The starting design was a nanobody modelled against a DUF6883 domain-containing protein from Alphaproteobacteria. All structures and binding outcomes described here are computational estimates, and none has been measured.

Target sequence: MPVLPNIDEAVVETAKISDYLLSESHPQGSTKAQYFMRFGFDASRPEEFQAAIMLHAKHNEVTASERNRFGVKHVIEGPLETPDGRNPVVRSIWFIAENEAAPRLVTVVPIGSGRQ

Starting nanobody: EVQLVESGGGVVQPGGSLRLSCAASGFLSRLNAVYWYRQAAGIERELIASILIPNYRSYVDSVKGRFTISRDNSENTMYLQMNSLRAEDTGLYYCAASKRLLFRRGSPDLVDYWGQGTLVTVSS

In silico complex, binder last:
């Protein structure tokens, strides 16, 4: 089954977490931050969210891929391990630039409450 | 199956340093988190440091800046470098590993593998 290419080199940038995905003050990210914090993530411990996202990518299949002239976007859907154990289903979006090997996290969005 | 064996404990003066090692008999790289816990006499084990997949490190406030967790997957070993030791650091130190992430909830019942512990005594 398809897995994220070069997942062992994948990057979740700390700034993506602190300044966007867990930032309640970010103009486009604050709703996502509120969502993930309800499951127990804390902006003062970004490494917990980074690790959860990496595990999500490692344990779930790519559900869509799209190539453009700058690289390939991969979409992964499945449960995210959360501090409160509810483990909601999320979509993570990754990009591999044409001249690079390592996937980089673009964003994570909710798509459901826990796995059915 | 993974078996974990700690070493490097001993007696050290306050302000001193000690390096603990934890050798694994299985593939440490297959585990998504590795940890150090400590247990003082009469107190429950407490999580003090962790490495979460792939290499995100975390520390409790009481050891931050003084202790460093690391691992070497080629040697199948993890380490705890302890600097600026204090009397309150005395206790039994355990290495641990898990397939699931153990967040700051601190529940040791989700740990998959424990070592047997190595004693650290900080004494004048």
């Amino acid at each position: 089954m398809p897995v994220l290419p070069n997942i062992d080199e994948a990057v979740v940038e700390t700034a993506k977490i602190s300044d966007y995905l867990l930032s309640e003050s970010h103009p486009q990210g604050s709703t996502k931050a509120q969502y993930f914090m309800r499951f127990g993530f804390d902006a003062s411990r970004p490494e917990e969210f980074q690790a959860a996202i990496m595990l999500h990518a490692k344990h779930n299949e790519v559900t869509a891929s799209e190539r453009n002239r700058f690289g390939v976007k991969h979409v992964i859907e499945g449960p995210l391990e959360t501090p409160d154990g509810r483990n909601p289903v999320v979509r993570s979006i990754w990009f591999i630039a044409e001249n690079e090997a390592a996937p980089r996290l673009v964003t994570v969005v909710p798509i459901g409450s826990g796995r059915q | 199956e993974v078996q974990l064996v700690e070493s490097g404990g001993g007696v050290v003066q306050p302000g001193g340093s000690l390096r603990l090692s934890c050798a694994a008999s299985g593939f440490l790289s297959r585990l998504n988190a590795v940890y150090w816990y400590r247990q003082a006499a009469g107190i429950e084990r407490e999580l003090i440091a962790s490495i979460l997949i792939p290499n995100y490190r975390s520390y409790v406030d009481s050891v931050k800046g003084r202790f460093t967790i690391s691992r070497d997957n080629s040697e199948n070993t993890m380490y705890l470098q302890m600097n600026s030791l204090r009397a309150e650091d005395t206790g039994l130190y355990y290495c641990a590993a898990s397939k699931r992430l153990l967040f700051r909830r601190g529940s040791p019942d989700l740990v998959d593998y424990w070592g047997q512990g190595t004693l650290v005594t900080v004494s004048s």

Residues are numbered sequentially along each chain, not by an antibody scheme. The nanobody sat across a target helix and the loops beside it. In CDR2, L52, I53, P54 and Y56 lay along the helix between target E47 and K58, while binder S58 hydrogen-bonded to target E47. N32 of CDR1 touched target L55. In CDR3, L101 rested on the same helix, F103 reached toward the target loop at E81 to P83, R104 lay against target R45, and R105 hydrogen-bonded to the backbone of target P83.

### Variant 1: positions 53, 101 and 103

The nanobody mutations I to L at position 53, L to F at position 101 and F to K at position 103 were together predicted to be strongly deleterious. I53 and L101 had both covered target A51 and L55, and F103 had nestled among target F41, E48, E81, T82 and P83. The variant could not be placed reliably, and no single mutation could be blamed. The starting sequence remained the working design.

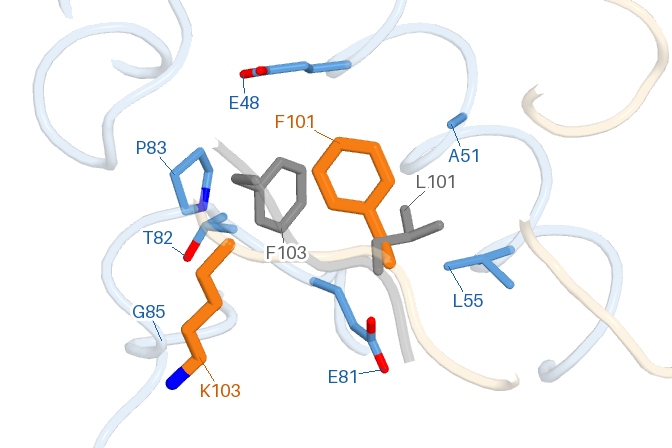
L to F at position 101 and F to K at position 103 near target A51, L55 and P83, with old side chains gray, new ones orange and target residues blue. These views use one predicted model apiece and draw its polar contacts as dashes; the discussion ignores those that don't recur across predictions.

### Variant 2: positions 54, 57 and 103

Predicted affinity fell with P to M at position 54, R to Y at position 57 and F to T at position 103. P54 had rested on target M54, R57 had only grazed target E47, and F103 had bridged helix and loops. With no dependable model of the new complex, the cause remained open.

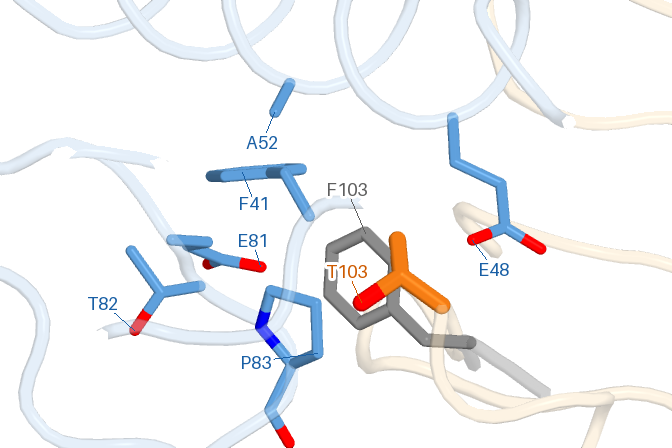
F to T at position 103, with target F41, E48 and P83.

### Variant 3: position 57

On its own, R to H at position 57 was predicted to be neutral. Histidine, like arginine, merely brushed target E47, suggesting that the positive charge had contributed little. The mutation was not kept.

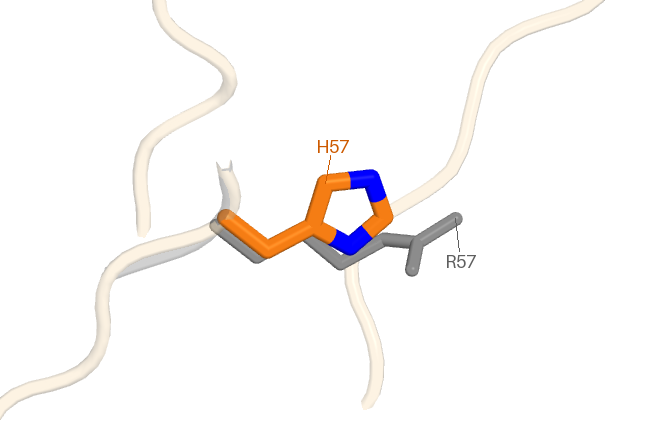
R to H at position 57, with no target residue near enough to draw.

### Variant 4: position 103

F to N at position 103 came out behind in the prediction. The phenyl ring had lain against target F41, P83 and their neighbours, whereas the asparagine variant had no clear binding mode. A small polar amide was probably a poor match for this partly nonpolar surface.

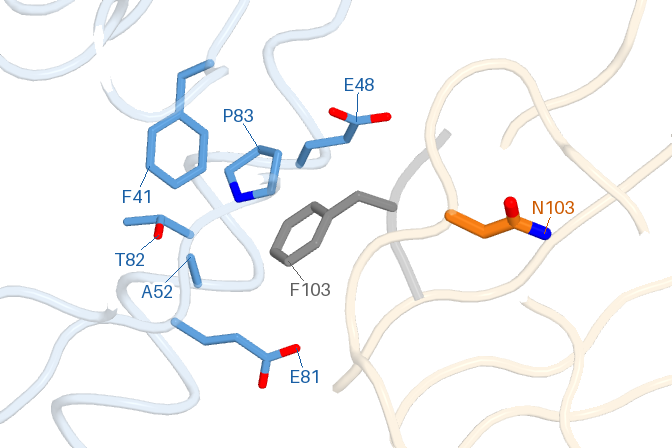
F to N at position 103 among target F41, E48, T82 and P83.

### Variant 5: positions 52, 101 and 103

Combining L to T at position 52, L to T at position 101 and F to I at position 103 made predicted affinity fall sharply. Binder L52 had covered target E48 and A51, and L101 had covered target A51, A52 and L55. Shorter, more polar threonines may cover those alanines poorly, but the variant's placement was uncertain and the mutations' effects could not be separated.

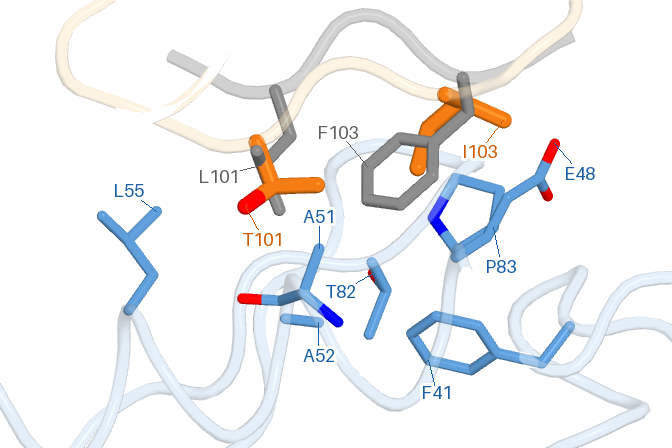
F to I at position 103 and L to T at position 101, with target F41, A51, A52 and L55.

### Variant 6: position 100

The charge reversal R to E at position 100 left predicted affinity about level. Arginine had skimmed target E81, and glutamate made no lasting contact. A nearby opposite charge, it seems, need not mean a useful salt bridge. The working design kept R100.

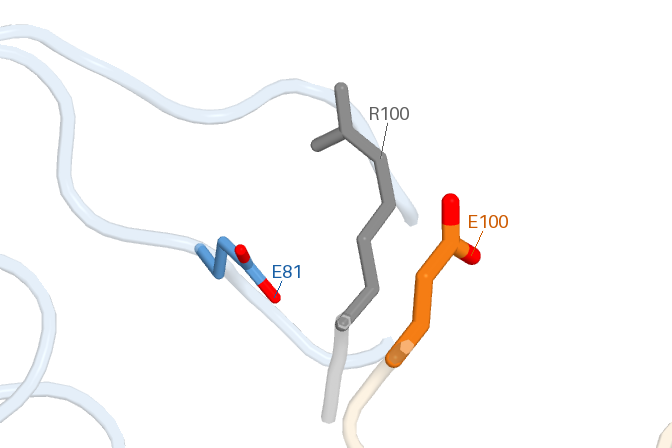
R to E at position 100 beside target E81.

### Variant 7: position 52

L to N at position 52 was predicted to be strongly deleterious. Leucine had pressed against target E48 and A51, and without it no convincing complex emerged. Asparagine is broadly similar in shape but polar, so the loss suggests a need for nonpolar packing over the alanine's methyl group.

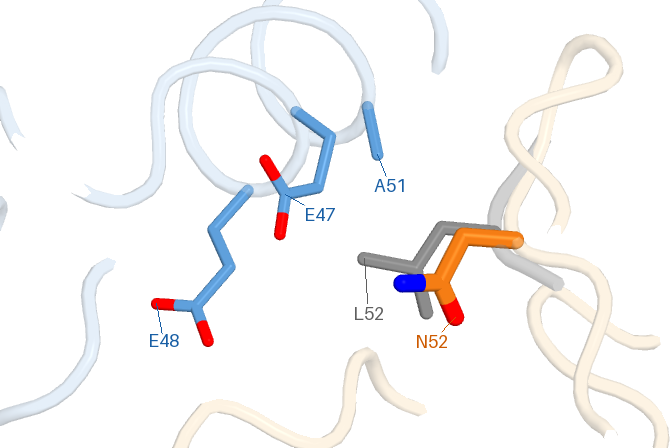
L to N at position 52, with target E47, E48 and A51.

### Variant 8: position 103

F to V at position 103 came out about even in the prediction. Valine held none of the ring's contacts steadily, and the nanobody shifted. Binder L52 gained target E47, while I53 lost target A51 and K58. Binder R105 also replaced R104 as the positive charge close to target R45. The rearrangement may have compensated for the missing ring, showing that a similar outcome can conceal a different interface. F103 was retained.

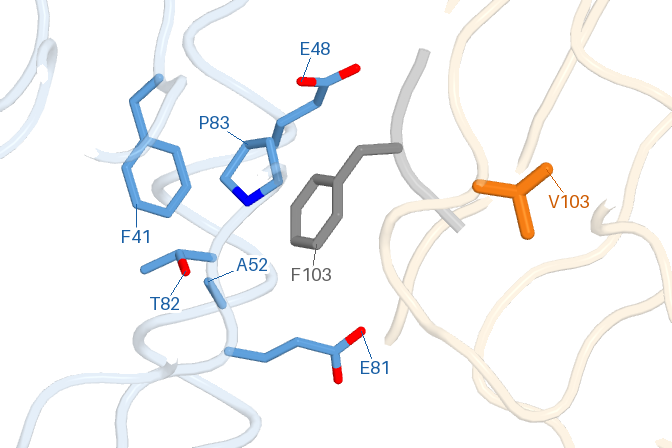
F to V at position 103 near target F41, E48 and P83.

### Variant 9: position 104

With R to L at position 104, predicted affinity rose. Arginine had lain against target R45, bringing like charges together. Leucine preserved both that packing and the backbone hydrogen bond to target E48, so relief of repulsion is the likely explanation. This variant became the working design.

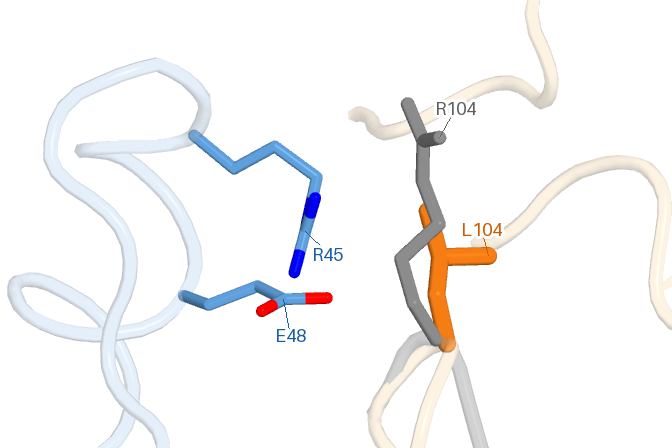
R to L at position 104, with target R45 and E48.

### Variant 10: position 56

Y to F at position 56 was predicted to be neutral. Either ring lay over target E47, Q50 and A51, implying that the tyrosine hydroxyl added little. The working design was unchanged.

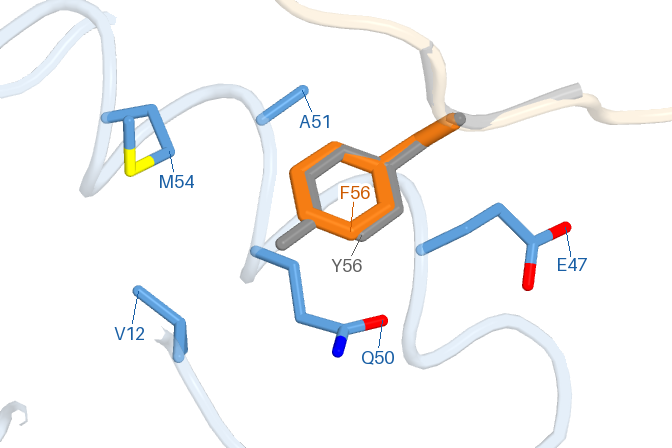
Y to F at position 56 beside target E47, Q50 and A51.

### Variant 11: positions 32, 101 and 103

A variant with N to T at position 32, L to H at position 101 and F to Y at position 103 came out far behind in the prediction. N32 and L101 had shared target L55, with F103 against the adjoining loops. Extra polarity in CDR3 may have been costly, but there was no trustworthy structure in which to check this.

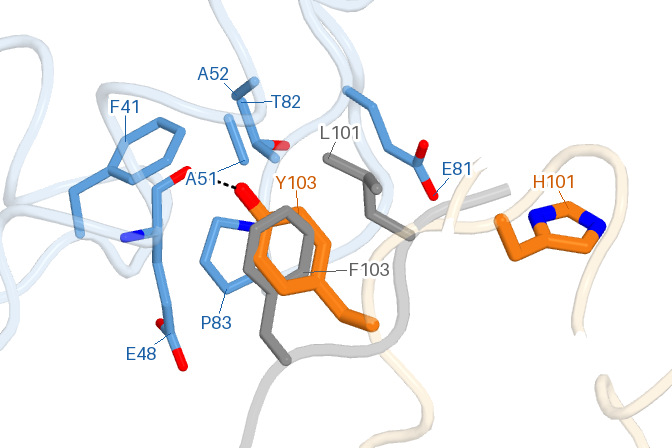
F to Y at position 103 and L to H at position 101, with target F41, A51, A52 and P83.

### Variant 12: position 53

Made alone, I to L at position 53 was predicted to be deleterious. Isoleucine had sat against target A51, L55 and K58, whereas leucine made only glancing contact with target A51, M54 and L55. Moving the side chain's branch point apparently loosened the fit in this version of the loop, and I53 stayed.

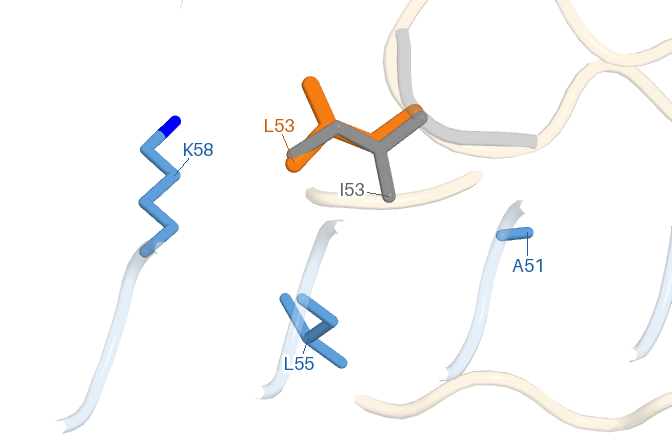
I to L at position 53, with target A51, L55 and K58.

### Variant 13: positions 53, 54 and 56

Together, I to L at position 53, P to E at position 54 and Y to F at position 56 came out ahead in the prediction. L53 now settled on target A51 and M54. Binder E54 gave up proline's contact with target M54, while F56 reached that methionine and kept the ring's earlier contacts.

Singly, the position 53 mutation had been deleterious and the position 56 mutation neutral. Removing the rigid proline may have let its neighbours seat differently, but that mutation was never tested alone, so the credit belongs to the combination. All three entered the working design.

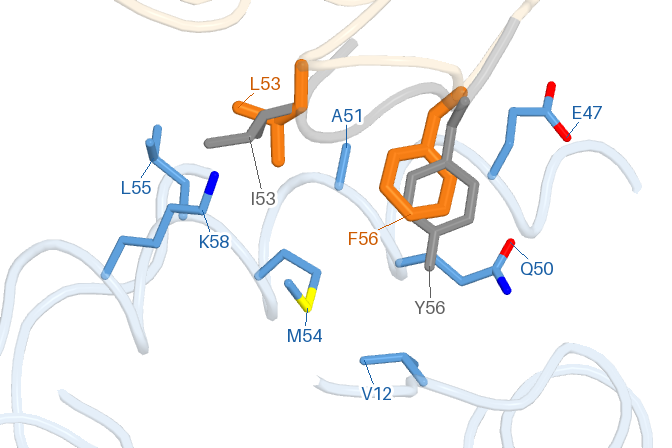
Y to F at position 56 and I to L at position 53, with target Q50, A51, M54 and L55.

### Variant 14: position 104

Predicted affinity held steady after L to H at position 104. Histidine kept leucine's contacts and added packing and a hydrogen bond with target E48, while binder L53 gained target L55. A new hydrogen bond may only repay the cost of displacing water. Histidine is also mostly uncharged, consistent with charge removal being what mattered here. L104 remained.

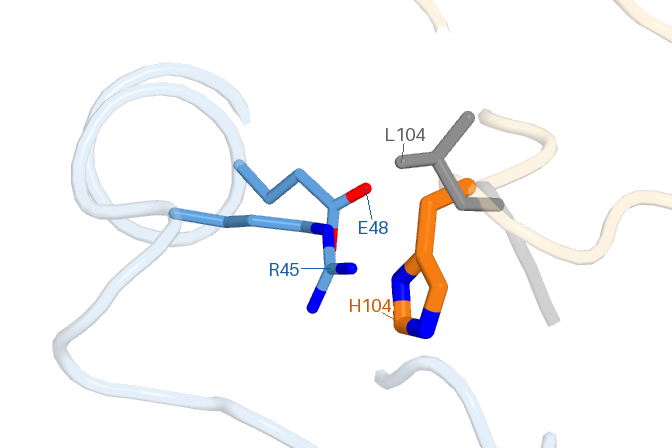
L to H at position 104 beside target R45 and E48.

### Variant 15: position 53

L to F at position 53 sent predicted affinity steeply down. The ring retained target A51 and M54 and also reached target L55 and K58, so the contacts do not explain the loss. Its bulk may have strained the fit against the helix.

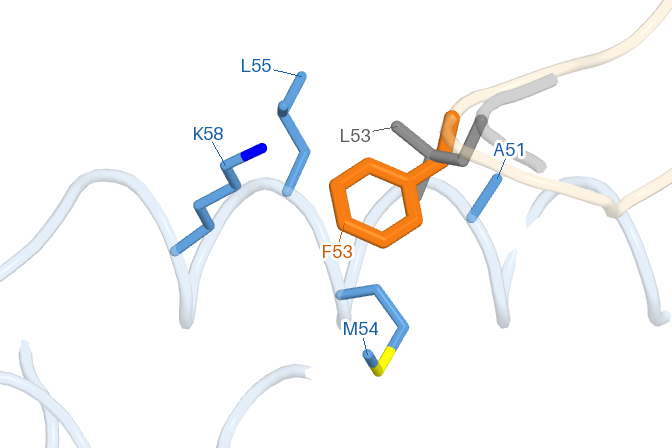
L to F at position 53, with target A51, M54, L55 and K58.

### Variant 16: position 56

The reversion F to Y at position 56 was neutral in the prediction. Both rings covered target E47, Q50, A51 and M54, and binder L53 picked up target L55. The hydroxyl again appeared unimportant, and F56 was kept.

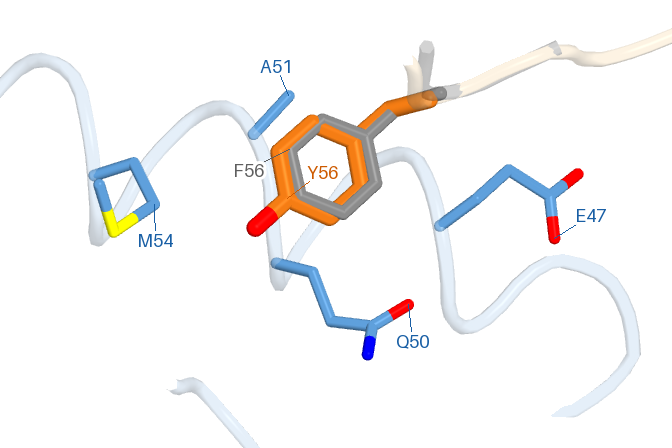
F to Y at position 56 near target E47, Q50, A51 and M54.

### Variant 17: positions 58, 101 and 103

S to N at position 58, L to I at position 101 and F to Y at position 103 were jointly predicted to be strongly deleterious. The original residues had supplied a hydrogen bond to target E47 and much of the CDR3 packing, and the variant's position on the target was unresolved. Every variant that changed both L101 and F103 fared this badly, although L101 was never mutated alone.

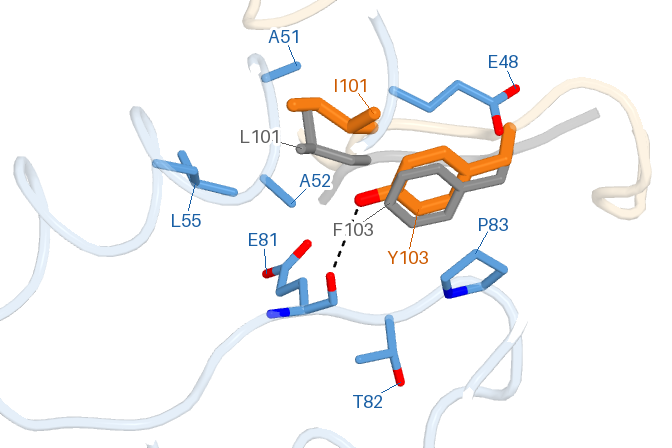
F to Y at position 103 and L to I at position 101, with target A51, L55, E81 and P83.

### Variant 18: position 58

S to V at position 58 was predicted to be beneficial. Serine had touched and hydrogen-bonded to target E47, whereas valine leaned on target E48. Glutamate has a nonpolar stem beneath its charged tip, and packing there may have been worth more than a hydrogen bond that water could replace. V58 joined the working design.

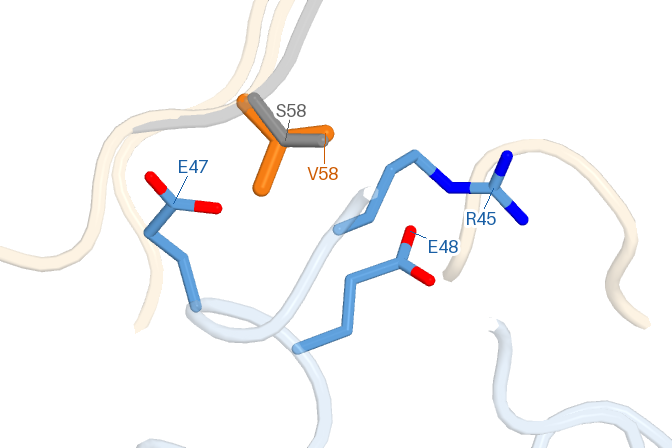
S to V at position 58, with target R45, E47 and E48.

### Variant 19: position 52

L to I at position 52 came out far behind in the prediction. Isoleucine kept target A51 but lost target E48. In addition, binder L53 lost target A51 and binder R100 lost target E81. Branching nearer the backbone probably disturbed the fit, suggesting that this position needed leucine's shape as well as its nonpolar character. L52 stayed.

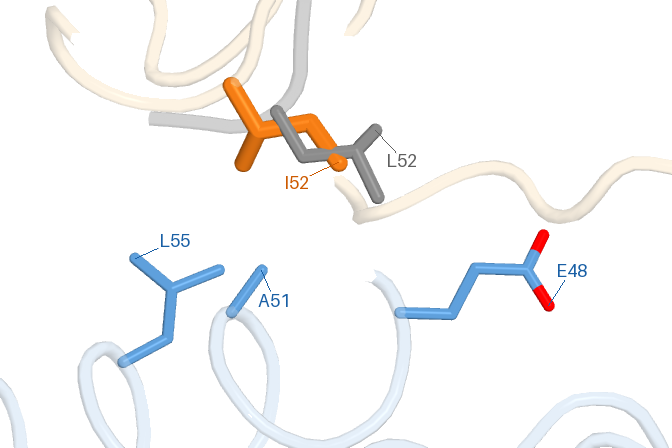
L to I at position 52 near target E48, A51 and L55.

### The final design

The best design overall was variant 18: EVQLVESGGGVVQPGGSLRLSCAASGFLSRLNAVYWYRQAAGIERELIASILLENFRVYVDSVKGRFTISRDNSENTMYLQMNSLRAEDTGLYYCAASKRLLFLRGSPDLVDYWGQGTLVTVSS

It carried I to L at position 53, P to E at position 54, Y to F at position 56, S to V at position 58 and R to L at position 104. It came out far ahead of the starting nanobody in the prediction, with a confidently modelled interface.

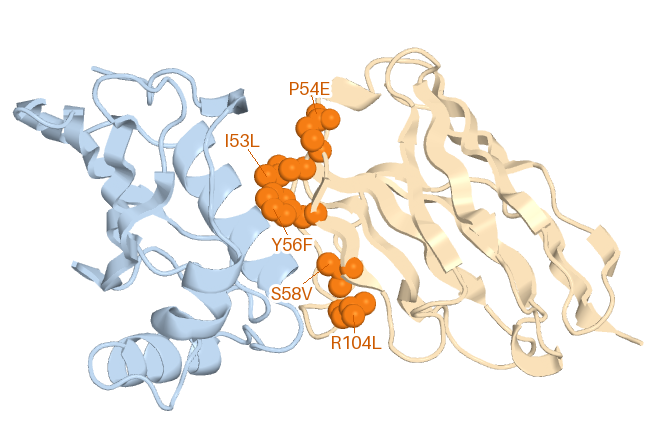
The final complex, with the target pale blue, the nanobody pale orange and side chains that differ from the start as orange spheres.

### What this target wants from a binder

The predictions favor nonpolar coverage of the target helix around A51, M54 and L55, extending onto E48. In the binder's CDR2, that means leucine at position 52, either phenylalanine or tyrosine at 56, and valine over serine at 58. Leucine at 53 was favored only alongside E54 and F56.

In CDR3, they favor keeping L101 on the helix and F103 against the target loop at E81 to P83, although valine at 103 was tolerated with a shift in placement. Position 104, facing target R45, is better served by leucine or histidine than by arginine. Binder positions 57 and 100 each accepted the single mutation tested.

The predictions argue against asparagine at binder position 52 or 103, isoleucine at 52, a bulky ring at 53, positive charge at 104, and replacing L101 and F103 together.